The target was a YafO family toxin from a Photobacterium type II toxin-antitoxin system, possibly a single domain of it: MPDDIRIISTKPFRDSFTDDVARDSVKESFLEYKTTNNNIQDGWIFGRDVPYHRPNAVLQAEMQHVHLLTVDSYNEDKQQYNNTSDYHLAYCFNDDQSIYCLLDMLTHEDTESMDIMLNLAELAERFKTHF

The starting binder was a nanobody (VHH): QVQLQESGGGLVQPGGSLRLSCAASGLPFRAFVMGWFRQAPGKEREFVAMITTSGSSTDYADSVKGRFTISRDNGKNTVYLQMDSLKPEDTAVYYCAAQLSLKGSPFTAEQIFSWGQGTQVTVSS

Computed backbone of the complex, before any changes:
Amino acid sequence: MPDDIRIISTKPFRDSFTDDVARDSVKESFLEYKTTNNNIQDGWIFGRDVPYHRPNAVLQAEMQHVHLLTVDSYNEDKQQYNNTSDYHLAYCFNDDQSIYCLLDMLTHEDTESMDIMLNLAELAERFKTHF
Amino acid sequence: QVQLQESGGGLVQPGGSLRLSCAASGLPFRAFVMGWFRQAPGKEREFVAMITTSGSSTDYADSVKGRFTISRDNGKNTVYLQMDSLKPEDTAVYYCAAQLSLKGSPFTAEQIFSWGQGTQVTVSS
């Protein structure tokens, strides 16, 4: 397991929250999730965690998303892959997965927008240029 | 399961005080805006008060400003409503409410993430 994972974020991710406490709760829980491979953290449950496939720019940027759940939406009889929600944390990572970049909090409807997805791909490519 | 458990309701004379509590479980409490709605018989559920995740900002319905005070304790996963100078018009079932602290998730009855079961407050002579 990697011991020194870093989490950074973009302005769209930070701007998705109305205050710093909620944003930090998600960021800290995501860090623990990736560090421990335990998808249940501090009342957050990380469900389906897969790459984006469209448009090709997001696939080339290796953008991922993970569904955020709470116990209200969680089905313990399902594998993580099959636990889904309308709230998606979009993210990307560097080559050795030592640094993760939180890109945005999206609804499922947002993922149908070419403009949103292409803008996120641009942010992910900027991240990969620096890290 | 998310559970919001209200307590502290009851019968009180006009001018009296009550303190409502709402204990939360099954959600990341510090990531939620918390608050209270109320519903009198035959009326729609109406906003009473809300408090941001850190407790740094509050908002109140005009009808309760200056008489009610909302607070929260993130260490105990609990939100409180101190109700002073109670009037017969305050008689209602009071509901604890939780909403995600995200843009596009307003603190309105139609969009609340989770509701408590309610506690009765009756203000009568």

The target site comprised the stretch from Asp15 to Ser29, partly helix and partly loop, together with loop residues Trp44, Ile45, Leu69 and Thr70 and strand residues Leu68, Tyr87 and Met105. All structures and binding changes were predicted computationally, and none was confirmed by measurement.

Residues were numbered sequentially along each chain, not by an antibody scheme. Every change was made in the binder, and each variant was compared with its parent, the best design up to that point. The first parent was the starting nanobody, which could not be placed on the target with confidence.

## Variant 1

For this binder, Ala31Met in CDR1 and Ser105Ile in CDR3 were predicted to hinder binding. Both replaced small side chains with larger hydrophobic ones. Neither parent nor variant had a reliable pose, so contacts could not explain the decline.

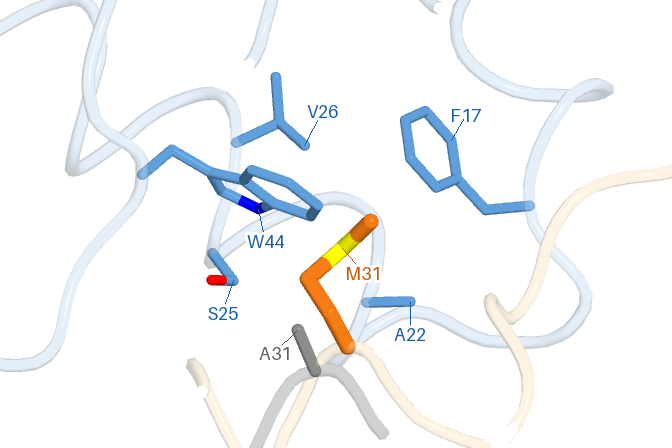
Ala31Met near target Phe17, Ala22, Ser25, Val26 and Trp44, with the old side chain gray, the new one orange and target residues blue. Here and below, any dashes link polar atoms that lie close in one sampled model; a bond that most other predictions lack is treated as absent in the text.

## Variant 2

With Pro28His in CDR1 and Lys103Tyr in CDR3, modelled binding dropped. The pair removed a backbone restraint and a positive charge while adding aromatic rings. The binder's placement remained uncertain, and the parent was kept.

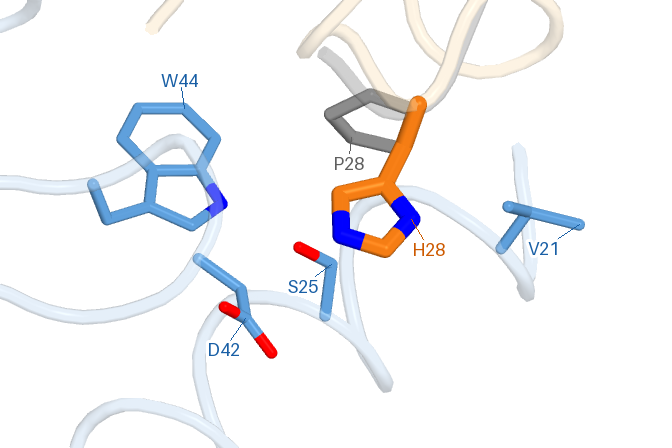
Pro28His near target Val21, Ser25, Asp42 and Trp44, with the old binder laid onto the new pose.

## Variant 3

Once Leu102His and Lys103Tyr were introduced into CDR3, the predicted interaction weakened. Lys103Tyr had now appeared in two weaker variants, hinting that the lysine was useful, but it was never tested alone and no dependable contacts were available.

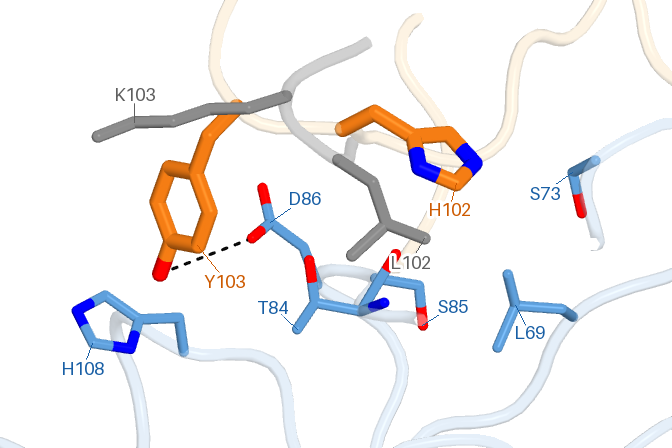
Leu102His and Lys103Tyr near target Leu69, Ser85, Asp86 and His108, with the old binder laid onto the new pose.

## Variant 4

The effect of Pro28Gly in CDR1 and Leu100Ile in CDR3 was to lower predicted affinity. Glycine loosens a backbone that proline restrains, and isoleucine branches closer to the backbone than leucine. Either could have altered loop shape, although no trustworthy pose supported that inference.

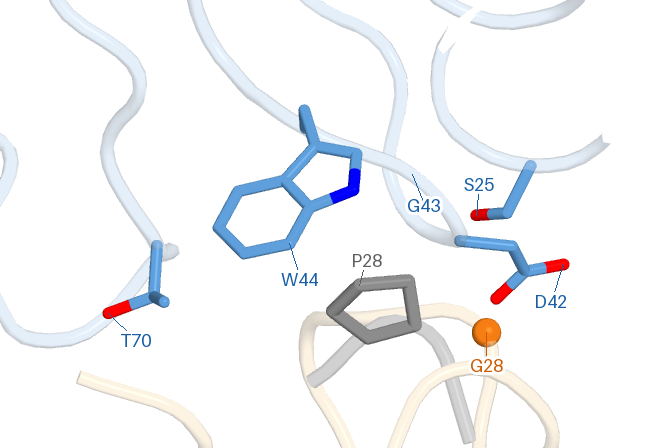
Pro28Gly near target Ser25, Asp42, Gly43, Trp44 and Thr70.

## Variant 5

With Arg30Lys in CDR1, Thr53Met in CDR2, and Ser101Leu and Leu102Asp in CDR3, computed affinity decreased. The most drastic change chemically was at position 102, where an acid replaced a hydrocarbon. The pose was still unresolved, so the cause could not be located.

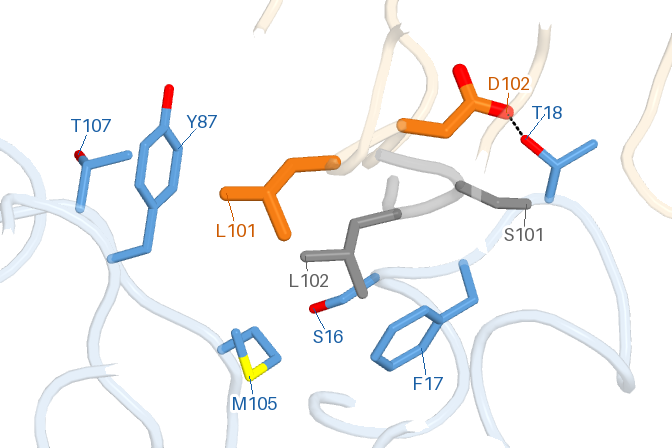
Ser101Leu and Leu102Asp near target Ser16, Phe17, Thr18, Tyr87 and Met105, with the old binder laid onto the new pose.

## Variant 6

When the binder took on Leu27Gln and Pro28Tyr in CDR1, with Leu102Phe and Ser105Ile in CDR3, its expected engagement was impaired. The added aromatic and hydrophobic bulk did not produce a defined interface, and the starting design remained the parent.

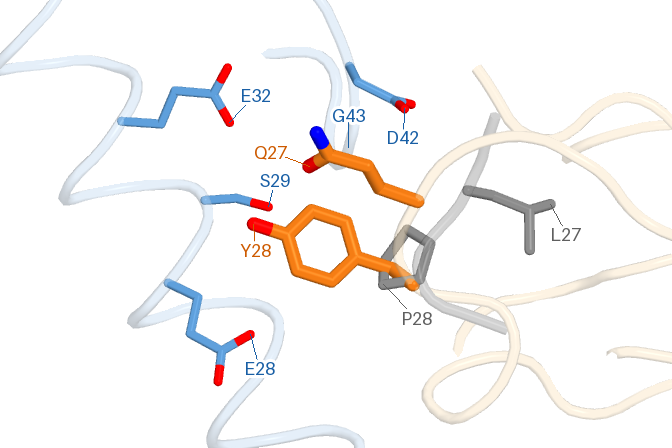
Pro28Tyr and Leu27Gln near target Glu28, Ser29, Glu32, Asp42 and Gly43, with the old binder laid onto the new pose.

## Variant 7

For this binder, Arg30Gly in CDR1 and Ser105Val in CDR3 were predicted to be roughly binding-neutral. Losing a long basic side chain and a hydroxyl had little net effect, but without a settled pose this said little about either position. Neither change was kept.

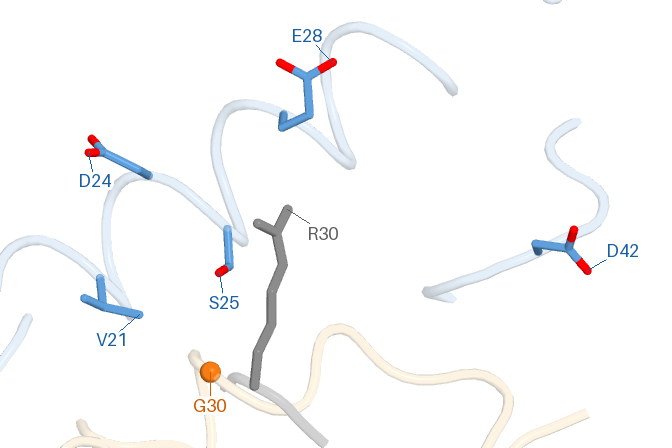
Arg30Gly near target Val21, Asp24, Ser25, Glu28 and Asp42.

## Variant 8

With Val33Thr in CDR1 and Thr53Ser in CDR2, modelled binding rose sharply, and a credible pose emerged. Binder Ser53 formed a backbone hydrogen bond to target Asp19 and packed against Asp19, Val21 and Ala22. Thr33 only grazed target Thr18.

Serine lacks threonine's methyl group, which may have let CDR2 sit closer to the start of the target helix. Thr33 put a hydroxyl in place of a methyl near a polar target residue. The two contributions could not be separated, and both changes were carried forward in the new parent.

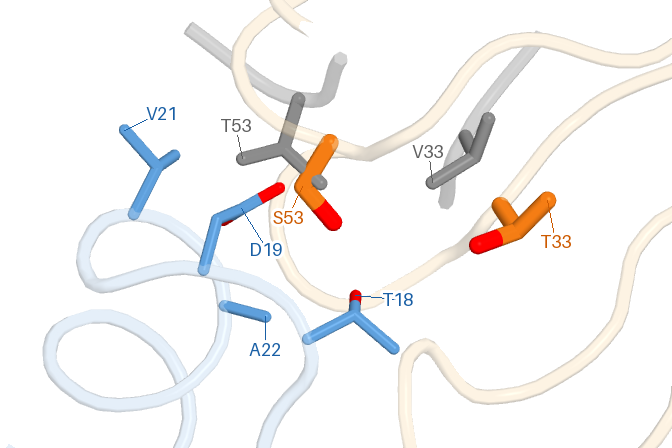
Thr53Ser and Val33Thr near target Thr18, Asp19, Val21 and Ala22.

## Variant 9

Once Leu27Tyr and Phe32Pro in CDR1 and Leu100Phe and Leu102Trp in CDR3 were introduced, the predicted interaction weakened greatly, and the pose became unreliable. In the parent, Leu27 had brushed target Trp44, Phe32 had packed against Trp44 and Leu69, and Leu100 against Leu69 and Tyr87. Leu102 had nestled among target Ser16, Phe17, Tyr87 and Met105.

These residues formed much of the hydrophobic interface. Larger rings may have crowded it, while proline removed an aromatic contact and could have distorted CDR1.

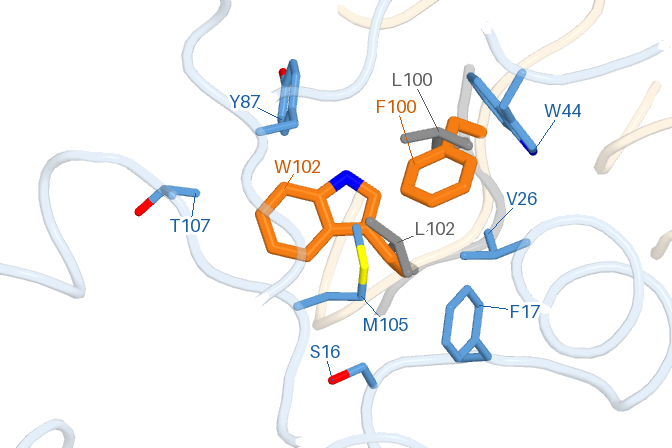
Leu102Trp and Leu100Phe near target Ser16, Phe17, Trp44, Tyr87 and Met105.

## Variant 10

The effect of Gly26Phe in CDR1 and Ser53Thr in CDR2 was to lower predicted affinity substantially. Gly26 had lightly touched target Trp44, whereas Phe26 skimmed Thr70 and Val71. Thr53 still hydrogen-bonded to and packed against target Asp19, but no longer packed against Val21 or Ala22.

The pose shifted. Binder Gln3, Pro28 and Phe113 gained packing with target Asp72, Gly43 and Tyr87, respectively, while binder Arg30, Ser54 and Lys103 lost packing with target Ser25, Val21 and Phe17. This was consistent with the restored methyl displacing CDR2, although the new phenylalanine could also have moved the binder.

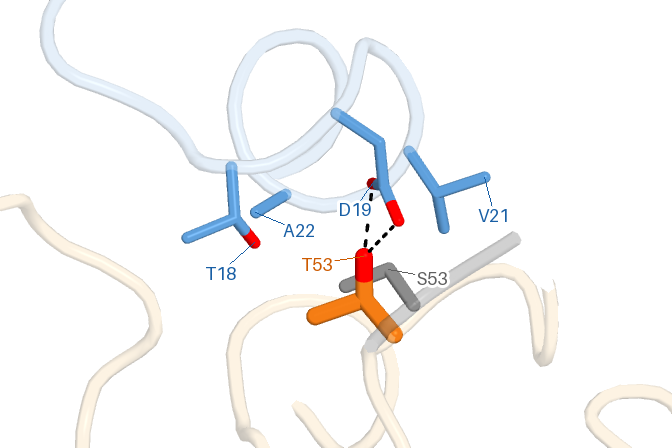
Ser53Thr near target Thr18, Asp19, Val21 and Ala22.

## Variant 11

With Leu27Ile in CDR1, Ser54Tyr in CDR2, and Ile112Thr and Phe113Tyr in CDR3, computed affinity decreased steeply, and no clear pose remained. Ser54 had hydrogen-bonded to target Asp19 through both backbone and side chain, and had packed against Val21. Phe113 had rested on target Leu69 and Ser85, Leu27 had made only marginal contact, and Ile112 had no consistent partner.

Ser54Tyr was a plausible cause, since tyrosine holds its hydroxyl too far from the backbone to mimic serine, but it was not isolated.

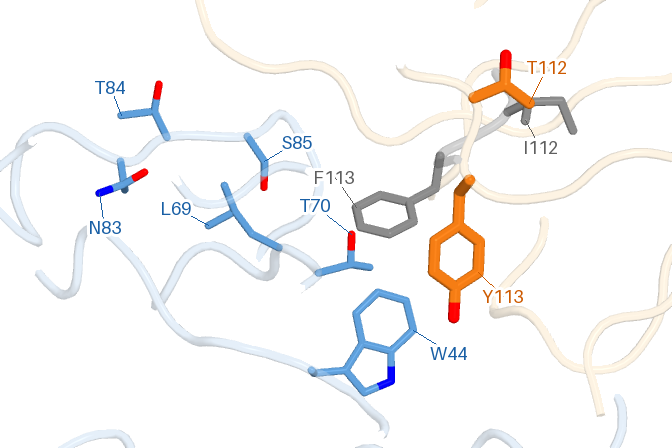
Phe113Tyr and Ile112Thr near target Trp44, Leu69, Thr70 and Ser85.

## Variant 12

When the binder took on Leu27Ser, Ala31Gly and Phe32Leu in CDR1, with Leu102Pro in CDR3, its expected engagement was severely impaired. The variant could not be placed reliably. The CDR1 changes trimmed side chains that had met target Trp44 and Leu69 or, for Ala31, lightly touched Ala22, Ser25 and Val26. Proline probably could not match Leu102's reach toward target Phe17, Tyr87 and Met105, and it also constrained the CDR3 backbone.

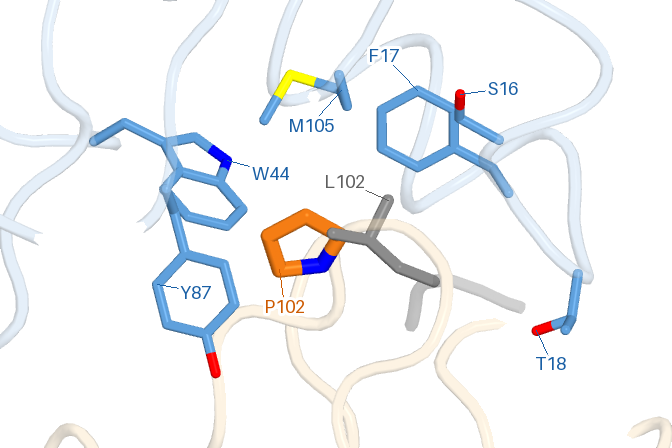
Leu102Pro near target Ser16, Phe17, Thr18, Tyr87 and Met105.

## Variant 13

For this binder, Arg30Ser in CDR1, Ser53Thr in CDR2, and Ser105Thr and Ala109Pro in CDR3 were predicted to hinder binding strongly, leaving no dependable pose. Arg30 had packed against target Val21 and Ser25 and formed a salt bridge with Glu28. Ser105 had hydrogen-bonded to target Tyr87, while Ala109 had no regular contact.

Both threonines kept a hydroxyl but added a methyl at the interface. The recurrence of Ser53Thr in a much weaker variant suggested limited room beside target Val21 and Ala22, without ruling out the other changes.

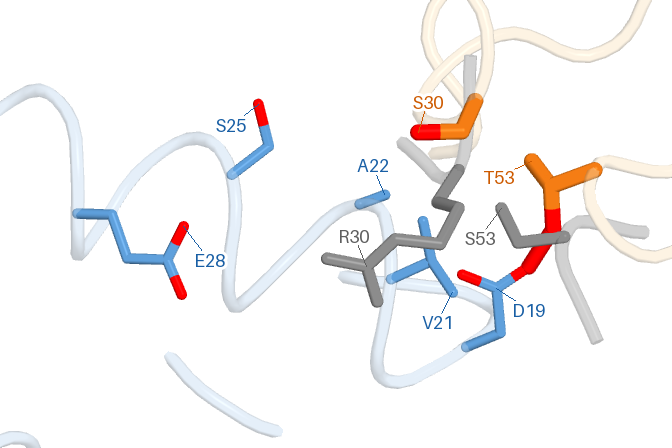
Ser53Thr and Arg30Ser near target Asp19, Val21, Ala22, Ser25 and Glu28.

## Variant 14

With Ser53Val in CDR2 and Ser105Ala in CDR3, modelled binding dropped markedly. Val53 still packed against target Asp19 and Val21, but lost the backbone hydrogen bond and the contact with Ala22. Ala105, lacking a hydroxyl, gave up the bond to target Tyr87.

Binder Pro28 gained packing with target Gly43, but binder Arg30, Ser54 and Phe113 lost packing with target Ser25, Val21 and Leu69, respectively. Valine branches as threonine does, so the result again fitted a preference for an unbranched residue at 53, though the loss at 105 may have mattered as much.

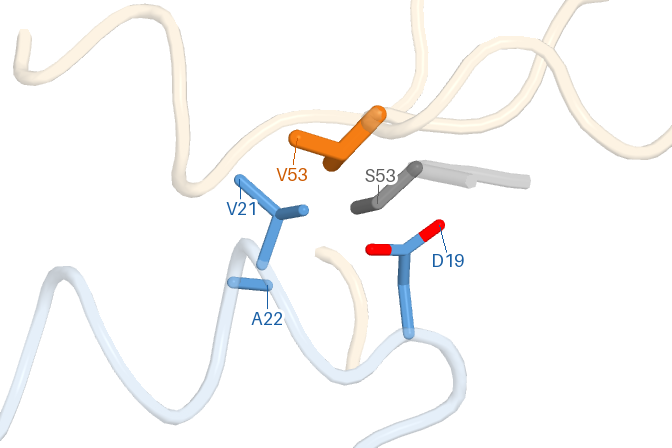
Ser53Val near target Asp19, Val21 and Ala22.

## Variant 15

Once Thr52Tyr in CDR2 and Ser101Lys, Lys103His and Glu110His in CDR3 were introduced, the predicted interaction weakened greatly, and the placement became uncertain. Thr52 had hydrogen-bonded to target Asp19. The backbones of Ser101 and Lys103 had paired with those of target Thr18 and Ser16, respectively. Lys103 had also bonded to the backbone of target Asp15 and lain along Asp15, Phe17 and Thr18. Glu110 had no persistent contact.

Backbone pairing requires close approach, which a longer residue at 101 may have obstructed. Histidine at 103 also lacked lysine's flexible reach. The parent was retained.

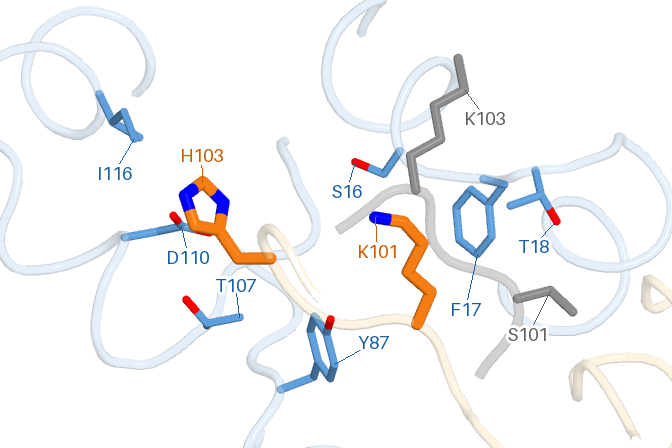
Lys103His and Ser101Lys near target Ser16, Phe17, Thr18 and Tyr87, with the variant laid onto the earlier design's pose.

## Variant 16

The effect of Arg30Gly in CDR1, Ser56Gly and Ser57Thr in CDR2, and Phe113Tyr in CDR3 was to raise predicted affinity. Tyr113 kept its packing against target Leu69, no longer packed against Ser85, and used its new hydroxyl to bond to the backbone of Trp44. Gly30 exchanged arginine's packing and its salt bridge with target Glu28 for a backbone hydrogen bond to Ser25. Positions 56 and 57 had no stable target contact before or after.

Binder Phe32 gained packing with target Ile45, while binder Leu100 lost it with target Tyr87. The new hydrogen bonds offered a plausible explanation, but no change could be credited alone: Arg30Gly had been part of a neutral variant, and Phe113Tyr of a much weaker one. All four changes were carried forward in the new parent.

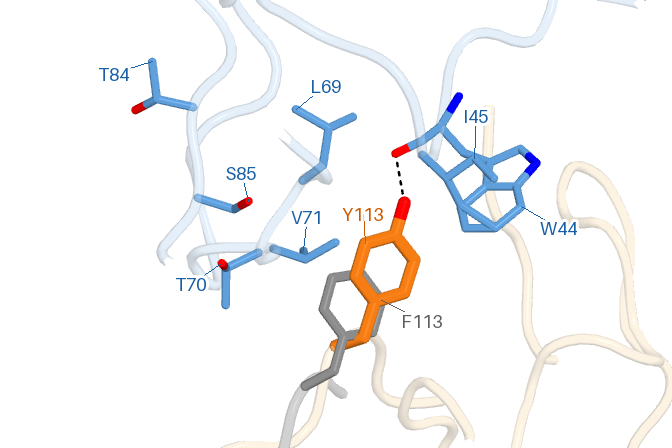
Phe113Tyr near target Trp44, Ile45, Leu69, Thr70 and Ser85.

## Variant 17

With Pro28Ile in CDR1 and Ser53Trp in CDR2, computed affinity decreased sharply. Pro28 had packed against target Trp44 and Ile45, whereas Ile28 met Ser25 and Trp44. Ser53 had packed against target Val21 and Ala22, but the far larger Trp53 packed only against Val21.

The pose shifted, and binder Phe32 and Ser54 lost packing with target Ile45 and Asp19, respectively. Tryptophan may have pushed CDR2 away, while removing proline may have loosened CDR1. Neither change was kept.

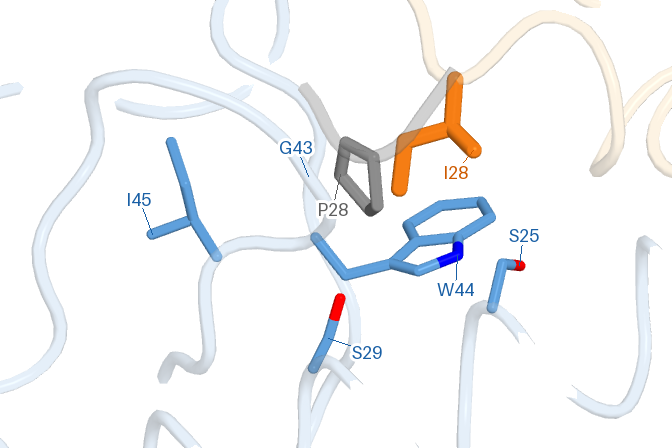
Pro28Ile near target Ser25, Ser29, Gly43, Trp44 and Ile45.

## Final design and target preferences

The best design was variant 16, carrying Arg30Gly, Val33Thr, Thr53Ser, Ser56Gly, Ser57Thr and Phe113Tyr: QVQLQESGGGLVQPGGSLRLSCAASGLPFGAFTMGWFRQAPGKEREFVAMITSSGGTTDYADSVKGRFTISRDNGKNTVYLQMDSLKPEDTAVYYCAAQLSLKGSPFTAEQIYSWGQGTQVTVSS

It was predicted to bind far better than the starting nanobody, although its modelled interface was only moderately confident.

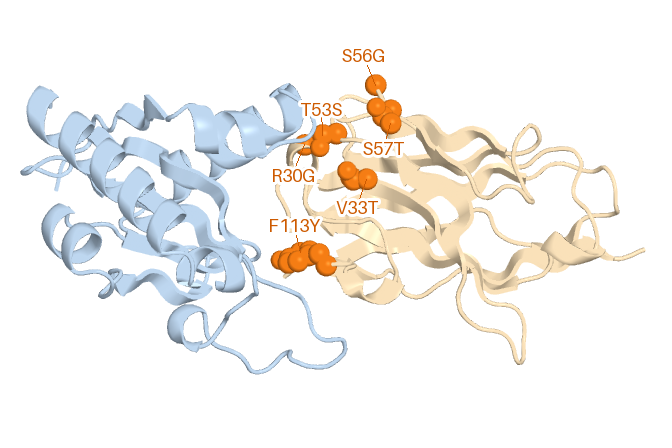
The final complex, with the target pale blue, the binder pale orange and side chains that differ from the start as orange spheres.

The predictions favored a CDR3 lying close along target Asp15 to Thr18, with backbone hydrogen bonds from a small Ser101 and a long, flexible Lys103. Beside these, a medium-sized aliphatic Leu102 fitted against target Phe17, Tyr87 and Met105, while the backbone of Gly104 and the hydroxyl of Ser105 bonded to Tyr87. In CDR2, they favored small polar residues, with Ser53 against target Val21 and Ala22 and Ser54 bonding to Asp19.

Around target Trp44, Ile45 and Leu69, the favored surface was hydrophobic, supplied by binder Val2, Leu27, Pro28, Phe32 and Tyr113, whose hydroxyl also reached the Trp44 backbone. Glycine sufficed at binder position 30, and the salt bridge to target Glu28 appeared dispensable.

The predictions disfavored variants with branched or bulky residues at 53, a large ring at 54, or replacements for Pro28, Phe32, Leu102 or Lys103. Because every variant combined changes, these preferences remained inferences, with the most consistent support for keeping position 53 small and Leu102 intact.